# Nanobody Meets ABM Domain: A Design Run, One Replacement at a Time

The target is an ABM domain-containing protein from Sphingomonadales.

Target sequence: MQNLVFVRFFPKEGAFDRVKAILETMVENTRTEPGCLVYDLYEVKDPEGNGGVLGLVEQYRDDAALLAHREYQYYKDYRATIMDYLRAPIEVNLLNPIDVR

Starting nanobody: QVQLQESGGGLVQAGGSLRLSCAKSGRTDGTFLDGWFRQAPGKEREFVAAIRWSDGSTNYADSVKGRFTILRDKGMNTAYLQMNSLEPEDTAVYYCAAIFFDFRDYDFIDFWGQGTQVTVSS

Predicted starting complex, target first:
């Protein structure tokens, strides 16, 4: 069973680029993990095109890979750092596939 | 506020068995995964086993498949690692880990134990 996670980040006013930079480093590091299938960064926009929210789509081969991801030092460093730039907690959504290709 | 307490380590002869326990205290709701890692002298910490709390599904490192079993007891809020057919190469400090989902913040919170020594003599 693959772990699919959708994550949203809510930067403080003026912090969008800083949060994006932190997440770009996480993209580079996480994609080197053997168990990481997807780690893609997006700007999340409303239907009128307004942004300011960052999103990650993450997918791991299995529960072991998800657990391993969280053991890396760069993961711990990112979590310790990024919270200073957010106006709200990180929103994490676990997805159970119902009908996926 | 969650604390993980490992126990059950010790010295055992090759071919023997040990059961490690990882008792979780503090918050007990929202457990998502429990796992075990180990670190032998001079080596990097490596994954051993994981169990999903909700349905009991498991994952194992190739080096321990068929010999180790990860178990959970929801009533005791404890995960176990049953280690059979132990080999000298299994000698390591074993660390338990728990991932909780915090429904208030909609985020994962990770906790790591202090480790317990397992020594397998030939």
């Amino acid at each position: 069973m693959q772990n699919l996670v959708f994550v949203r980040f809510f930067p403080k006013e003026g912090a969008f680029d800083r949060v994006k930079a932190i997440l770009e480093t996480m993209v580079e590091n996480t994609r080197t993990e053997p168990g990481c299938l997807v780690y893609d960064l997006y700007e999340v926009k409303d239907p009128e095109g307004n942004g300011g929210v960052l999103g990650l789509v993450e997918q791991y081969r299995d529960d072991a890979a998800l657990l391993a991801h969280r053991e890396y030092q760069y993961y711990k460093d990112y979590r310790a750092t990024i919270m200073d730039y957010l106006r709200a907690p990180i929103e994490v959504n676990l997805l159970n596939p119902i009908d996926v290709r | 506020q969650v604390q993980l307490q490992e126990s059950g380590g010790g010295l055992v002869q090759a071919g023997g068995s040990l059961r490690l326990s990882c008792a979780k205290s503090g918050r007990t709701d929202g457990t998502f995964l429990d796992g075990w890692f180990r670190q032998a002298p001079g080596k990097e910490r490596e994954f051993v086993a994981a169990i999903r709390w909700s349905d009991g599904s498991t994952n194992y490192a190739d080096s321990v498949k068929g010999r180790f079993t990860i178990l959970r007891d929801k009533g005791m809020n404890t995960a176990y690692l049953q280690m059979n057919s132990l080999e000298p190469e299994d000698t390591a400090v074993y660390y338990c880990a728990a991932i909780f989902f915090d429904f208030r913040d909609y985020d994962f919170i990770d906790f790591w134990g202090q480790g317990t020594q397992v020594t397998v003599s030939s």

Residues are numbered sequentially along each chain. Every structure and every outcome described here is a computational estimate, not a laboratory measurement.

1. The first design makes the replacement L33I in CDR1 of the binder. It ranks about the same as the starting design, so L33 stays. Leucine at this position rests against the target's D63, and isoleucine does the same. The two side chains are equally greasy and equal in size, which probably explains why the swap changes so little.

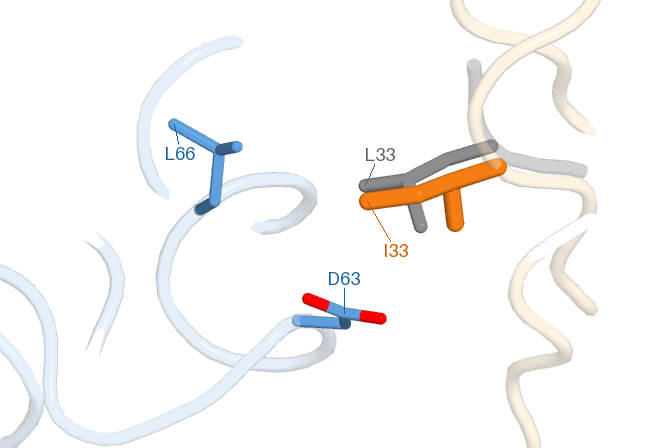
L33I beside the target's D63 and L66, with the old side chain in gray, the new one in orange and the target's residues in blue. In every panel, a dashed line is a polar contact in that particular model; the text goes by what most predictions agree on, which may be fewer bonds.

2. Next comes R52Q, in CDR2. This design ranks far worse, and the arginine is kept. In the best design so far, R52 forms a salt bridge with the target's D63 and also lies against M1. Glutamine is polar but carries no charge, so it cannot form that salt bridge. The model finds no placement of the variant it can trust, which leaves the new contacts unknown; losing the charge pair is the likely problem.

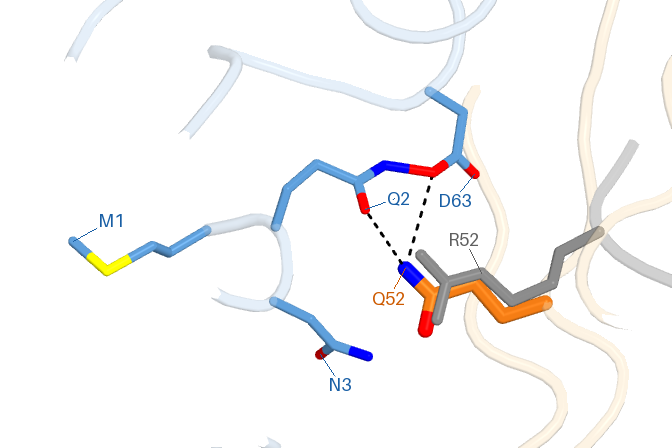
R52Q near the target's M1, Q2, N3 and D63.

3. Two replacements arrive together here: R52D in CDR2 and Y106H in CDR3. The pair ranks worse, so neither is carried forward. R52 pairs with the target's D63, while Y106 makes a backbone-to-backbone hydrogen bond with the target's V92. Aspartate would set a negative charge near the negative D63, a plausible source of repulsion. Still, no reliable pose emerges, and the two effects cannot be separated.

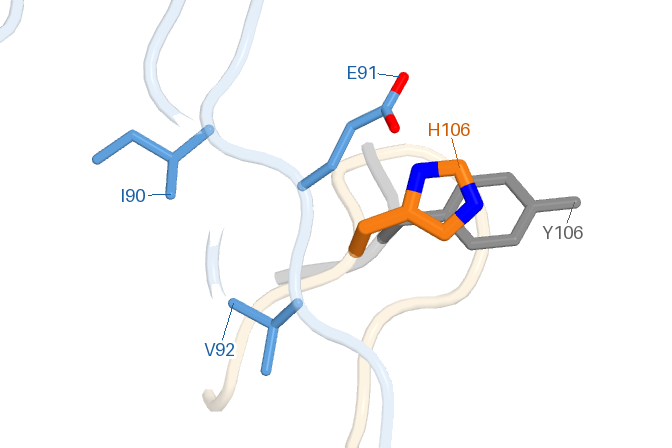
Y106H, one of this design's two replacements, near the target's I90, E91 and V92.

4. R52P returns to the same CDR2 position. Predicted binding is far weaker, and R52 remains in place. Proline has no charge and no long side chain to reach the target's D63, so the salt bridge must go. It also restricts the backbone, which may disturb the loop. Without a dependable pose, the share of each effect stays open.

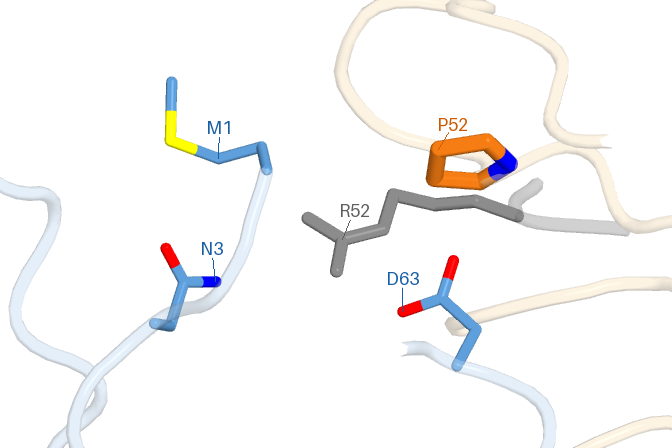
R52P near the target's M1, N3 and D63.

5. This design combines L33A in CDR1 with Y106F in CDR3. It ranks far worse, and both original residues stay. L33 touches the target's D63, and alanine offers much less surface there. Y106 is held to the target's V92 through its backbone, a bond that phenylalanine could in principle keep. That makes the shrunken residue 33 a tempting suspect, but the modelled pose is unreliable and nothing here isolates either replacement.

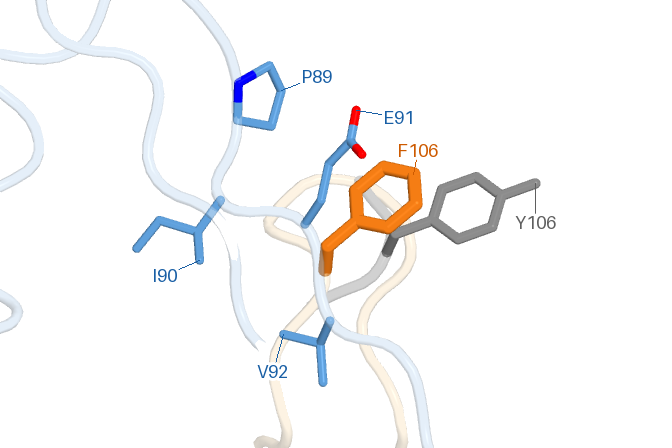
Y106F, one of this design's two replacements, near the target's P89, I90, E91 and V92.

6. F32L changes a CDR1 residue. The result is a far lower predicted affinity, so the phenylalanine is retained. F32 lies against two greasy target residues, L66 and L94. Leucine is also greasy, but it is smaller and lacks the flat aromatic ring, so it probably fills this site less well. The variant's own contacts cannot be read with confidence.

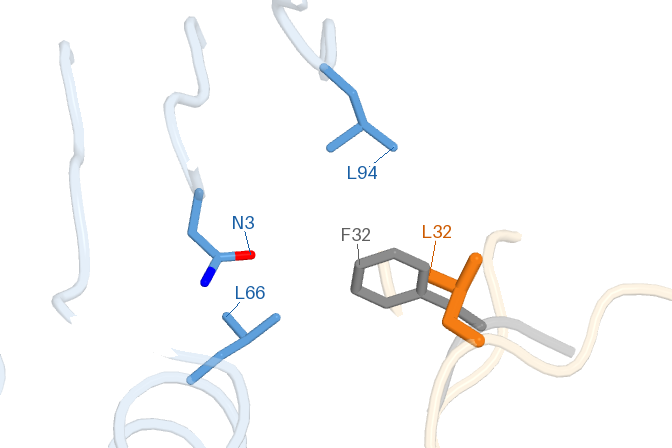
F32L near the target's N3, L66 and L94.

7. In CDR3, D110N swaps an acid for its neutral near-twin. The design ranks far worse, and D110 is kept. The aspartate forms a salt bridge with the target's R70. Asparagine is almost the same size but has no negative charge, so this replacement comes close to testing charge alone. The inference is that the charge matters here, although the model gives no trustworthy pose for the variant.

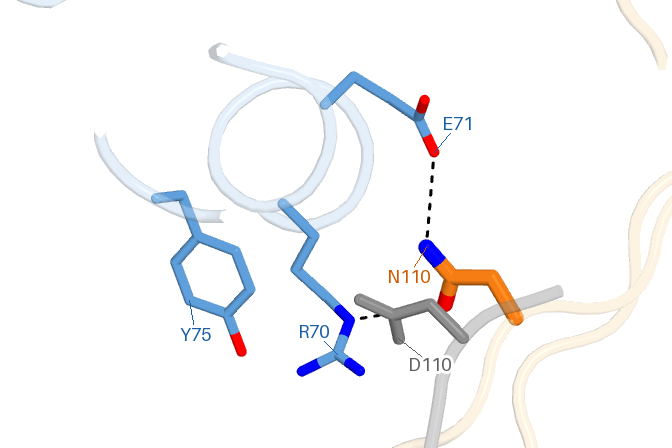
D110N near the target's R70, E71 and Y75.

8. S57I puts a larger, greasy side chain into CDR2. It ranks about the same, and the serine stays. S57 makes only marginal contact with the target's D63, and isoleucine finds no lasting contact at all. Elsewhere, the binder's F108 loses its touch on the target's L94. Since the original residue contributes so little, a near-neutral outcome is unsurprising.

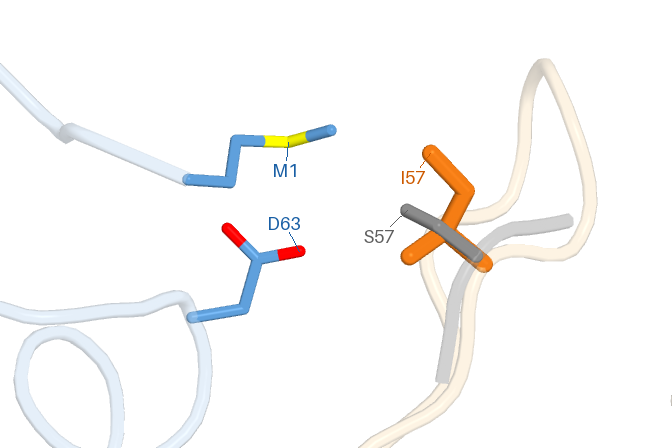
S57I near the target's M1 and D63.

9. F108L replaces an aromatic residue in CDR3 with a smaller, greasy one. Predicted binding is stronger, and the leucine is carried forward. Both residues lie against the target's R70, V92 and L94, and both make a backbone hydrogen bond to R70. The listed contacts are therefore identical and don't explain the gain. One possibility is that the smaller side chain fits with less crowding.

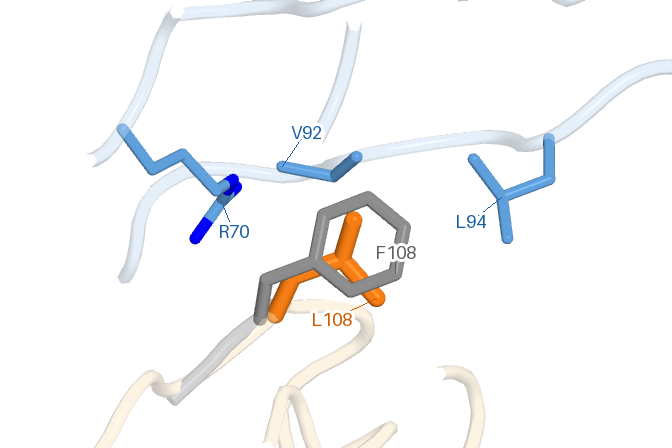
F108L near the target's R70, V92 and L94.

10. Y106K is made on the design that already holds L108. It ranks better still, so K106 joins L108 in the best design so far. The backbone-to-backbone hydrogen bond with the target's V92 survives the change. What is new is contact between the lysine and the target's E91. A positive side chain beside a negative one is a favorable match, and this is the likely source of the gain.

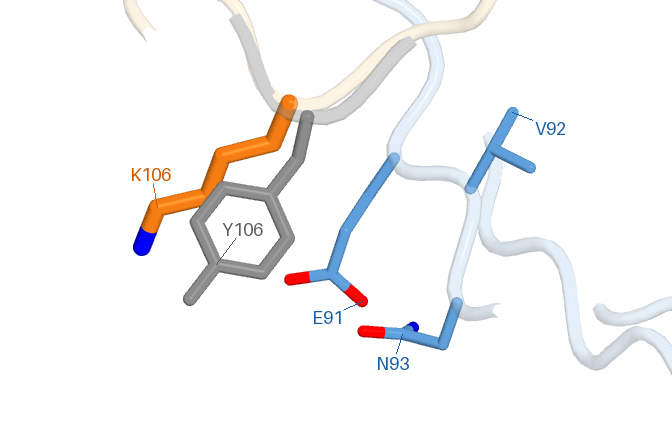
Y106K near the target's E91, V92 and N93.

11. N59D, in CDR2, adds a negative charge with almost no change in size. The design ranks far worse, and N59 is retained. The asparagine sits against the target's D62 and A64. Aspartate would bring its charge close to D62, with D63 also nearby, so repulsion between like charges is the probable cause. No dependable pose is available to confirm it.

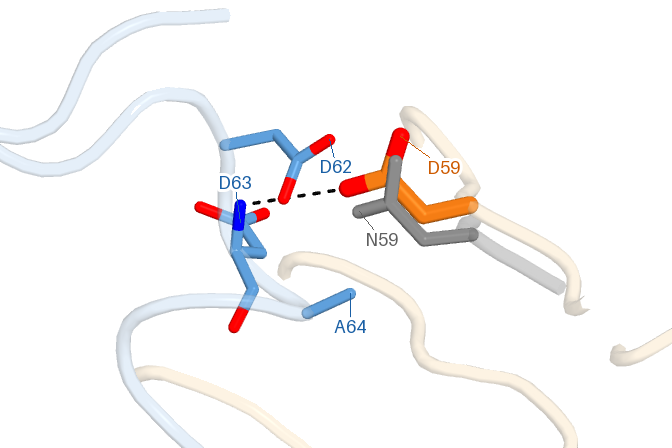
N59D near the target's D62, D63 and A64.

12. R104E reverses a charge in CDR3. Even so, it ranks about the same, and the arginine stays. Neither the old residue nor the new one has a steady contact with the target. A full switch from positive to negative seems to matter little at a position this far from the partner's surface.

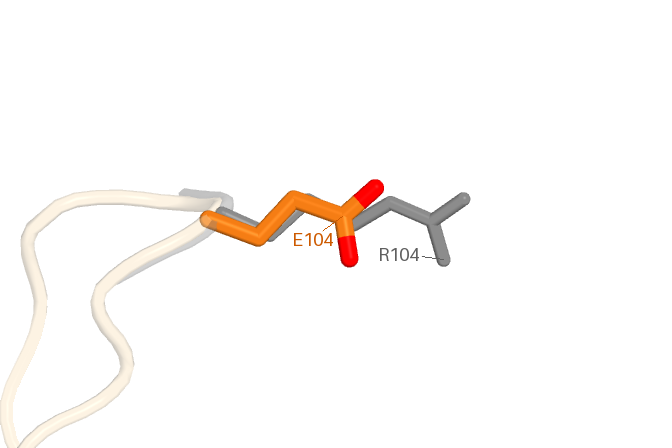
R104E, at a position with no target residue close enough to draw.

13. L108I revisits the CDR3 position that now holds leucine. It ranks far worse, and L108 is kept. Isoleucine still lies against the target's R70, V92 and L94 and has the backbone hydrogen bond to R70. K106 even gains a salt bridge with the target's E91, while the binder's F37 loses contact with the target's E71. That one loss hardly accounts for so large a drop, so the contacts leave this result unexplained.

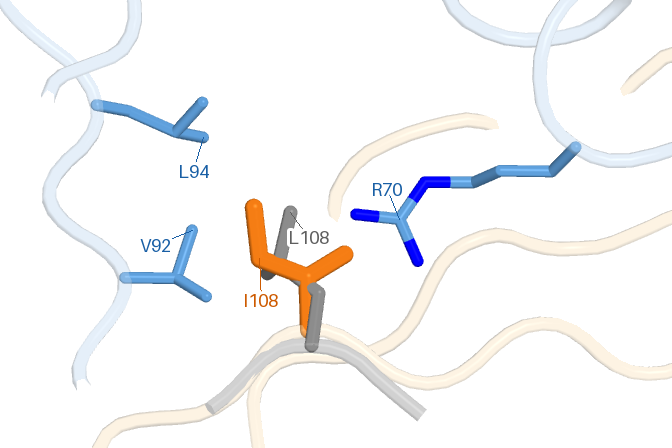
L108I near the target's R70, V92 and L94.

14. A50D places an acid in CDR2 where a tiny side chain used to be. Predicted affinity is far lower, and A50 remains. The alanine only grazes the target's L67. Aspartate is bigger and charged, a poor partner for a greasy leucine, and the target's acidic D63 is also in the neighborhood. Either could contribute, but the model offers no firm pose to decide between them.

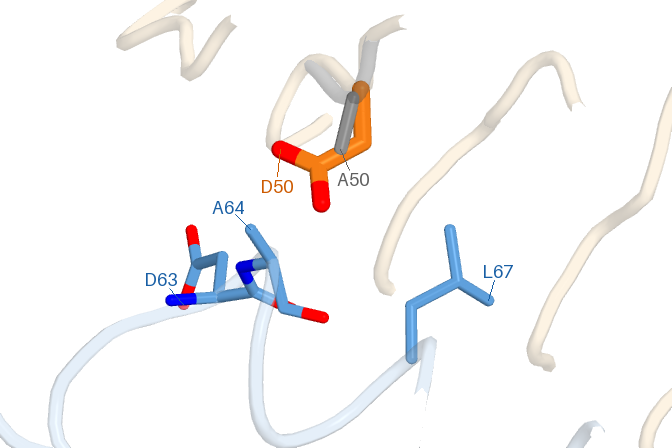
A50D laid onto the earlier design's pose, near the target's D63, A64 and L67.

15. Two replacements come together: F32Y in CDR1 and I109S in CDR3. The pair ranks better, and both are carried forward alongside K106 and L108. Y32 keeps its ring against the target's L66 and L94 and adds a hydrogen bond to N3. S109 makes only slight contact with R70, where I109 had no steady contact. The binder's L33 now also reaches L66 and L67, and I99 reaches L66, while D105 loses P89 and D107 loses its salt bridge with R79. The new hydrogen bond is a plausible contributor, but the credit cannot be divided between the two replacements.

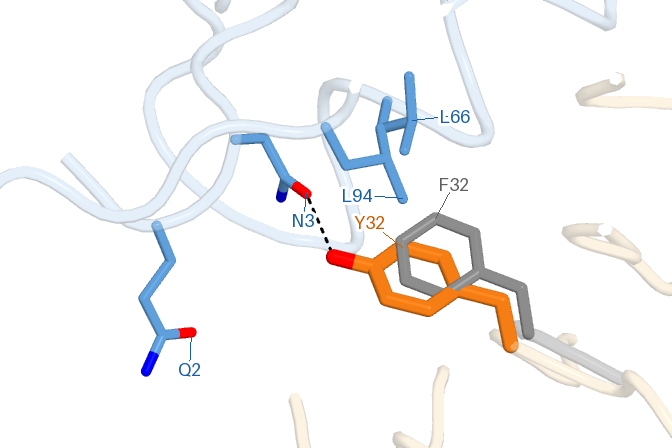
F32Y, one of this design's two replacements, near the target's Q2, N3, L66 and L94.

16. D110Y exchanges the CDR3 acid for a large aromatic residue. It ranks far worse, so D110 stays. The aspartate's salt bridge with the target's R70 cannot be made by a neutral tyrosine, and the added bulk may crowd the site as well. The modelled pose is too uncertain to show where the ring would go.

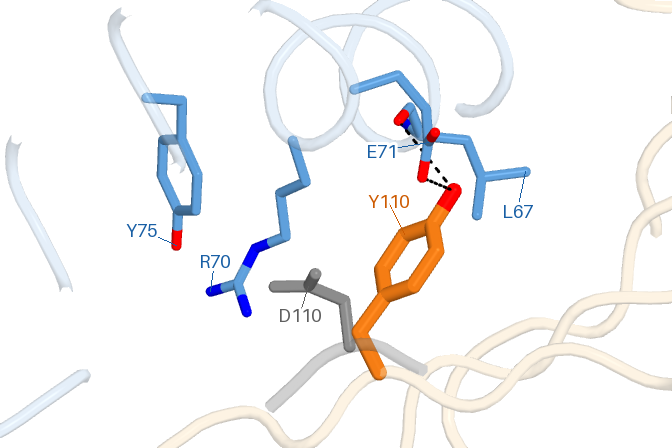
D110Y near the target's L67, R70, E71 and Y75.

17. F101V trims a greasy residue in CDR3. This design ranks worse, and F101 is retained. The phenylalanine lies against the target's L94, whereas the smaller valine makes only faint contact. The binder's N59 also loses its contact with A64. D107 regains a salt bridge with R79, but that is evidently not enough to compensate. Reduced greasy contact is the likeliest reason for the decline.

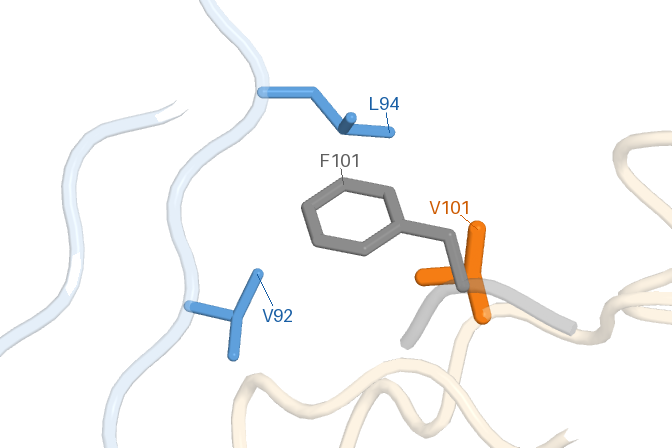
F101V near the target's V92 and L94.

18. D110W puts the largest aromatic side chain at the same CDR3 position. Predicted binding is far weaker, and the aspartate is kept once more. Tryptophan, like tyrosine and asparagine, has no negative charge to offer the target's R70. That shared lack fits all three results, though the model again gives no reliable view of the new contacts.

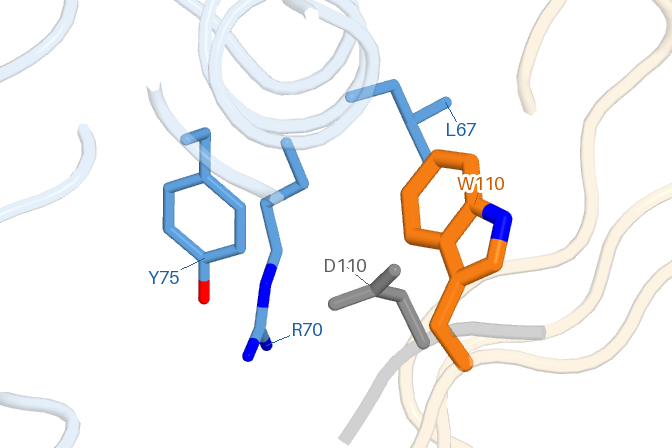
D110W near the target's L67, R70 and Y75.

19. L33E places an acid in CDR1. It ranks far worse, and L33 stays. In the best design so far, this leucine touches the target's D63, L66 and L67. Glutamate would give up a greasy side chain beside two leucines and bring a negative charge toward D63. Both changes look unfavorable, though no confident pose shows how the variant would sit.

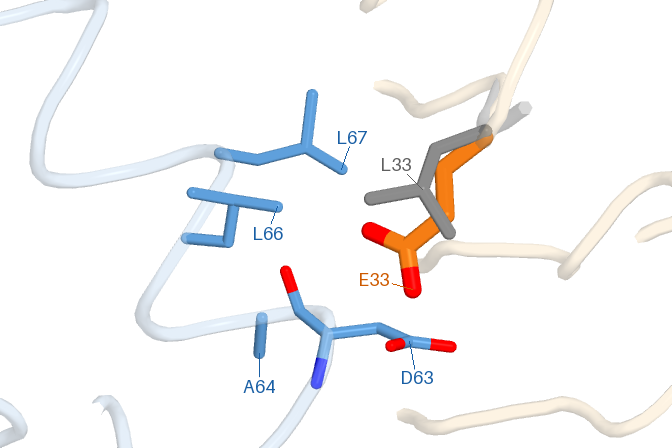
L33E laid onto the earlier design's pose, near the target's D63, A64, L66 and L67.

The overall best is the design from the fifteenth trial, with F32Y, Y106K, F108L and I109S. It ranks far better than the starting nanobody, and its modelled interface is held with moderate confidence.

Final nanobody: QVQLQESGGGLVQAGGSLRLSCAKSGRTDGTYLDGWFRQAPGKEREFVAAIRWSDGSTNYADSVKGRFTILRDKGMNTAYLQMNSLEPEDTAVYYCAAIFFDFRDKDLSDFWGQGTQVTVSS

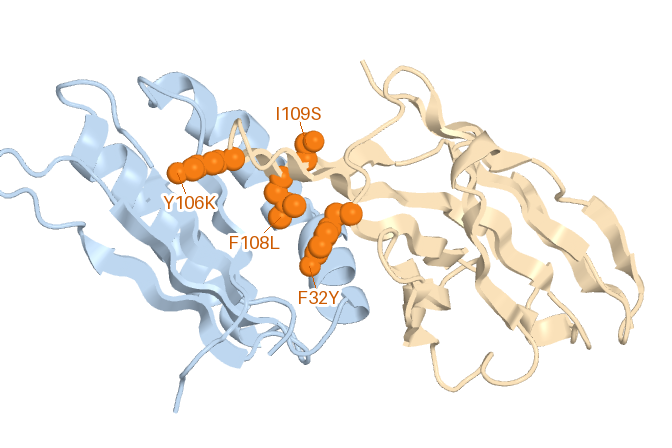
The whole final complex, with the target in pale blue, the binder in pale orange and the side chains that differ from the start as orange spheres.

**What this target wants from a binder**

The predictions favor matching charges at two anchor positions. Position 52 wants arginine to pair with the target's D63: glutamine and proline each fare far worse, and aspartate does worse in a paired change. Position 110 wants aspartate to face R70, since asparagine, tyrosine and tryptophan all fail to replace it. At 106, lysine suits the nearby E91 better than tyrosine does.

Between these anchors, the target's L66, L67 and L94 favor greasy or aromatic partners. Position 33 accepts leucine or isoleucine but not glutamate; alanine was seen only in a losing pair. Position 32 appears to need an aromatic ring, with tyrosine promising but tested only alongside I109S. Position 101 favors phenylalanine over valine. Position 108 prefers leucine to phenylalanine and strongly disfavors isoleucine, for reasons the contacts do not reveal.

The clearest thing to avoid is new negative charge near D62 and D63, as the predictions for positions 33, 50 and 59 suggest. Positions 57 and 104, with little or no contact, offer little to gain from the replacements tried.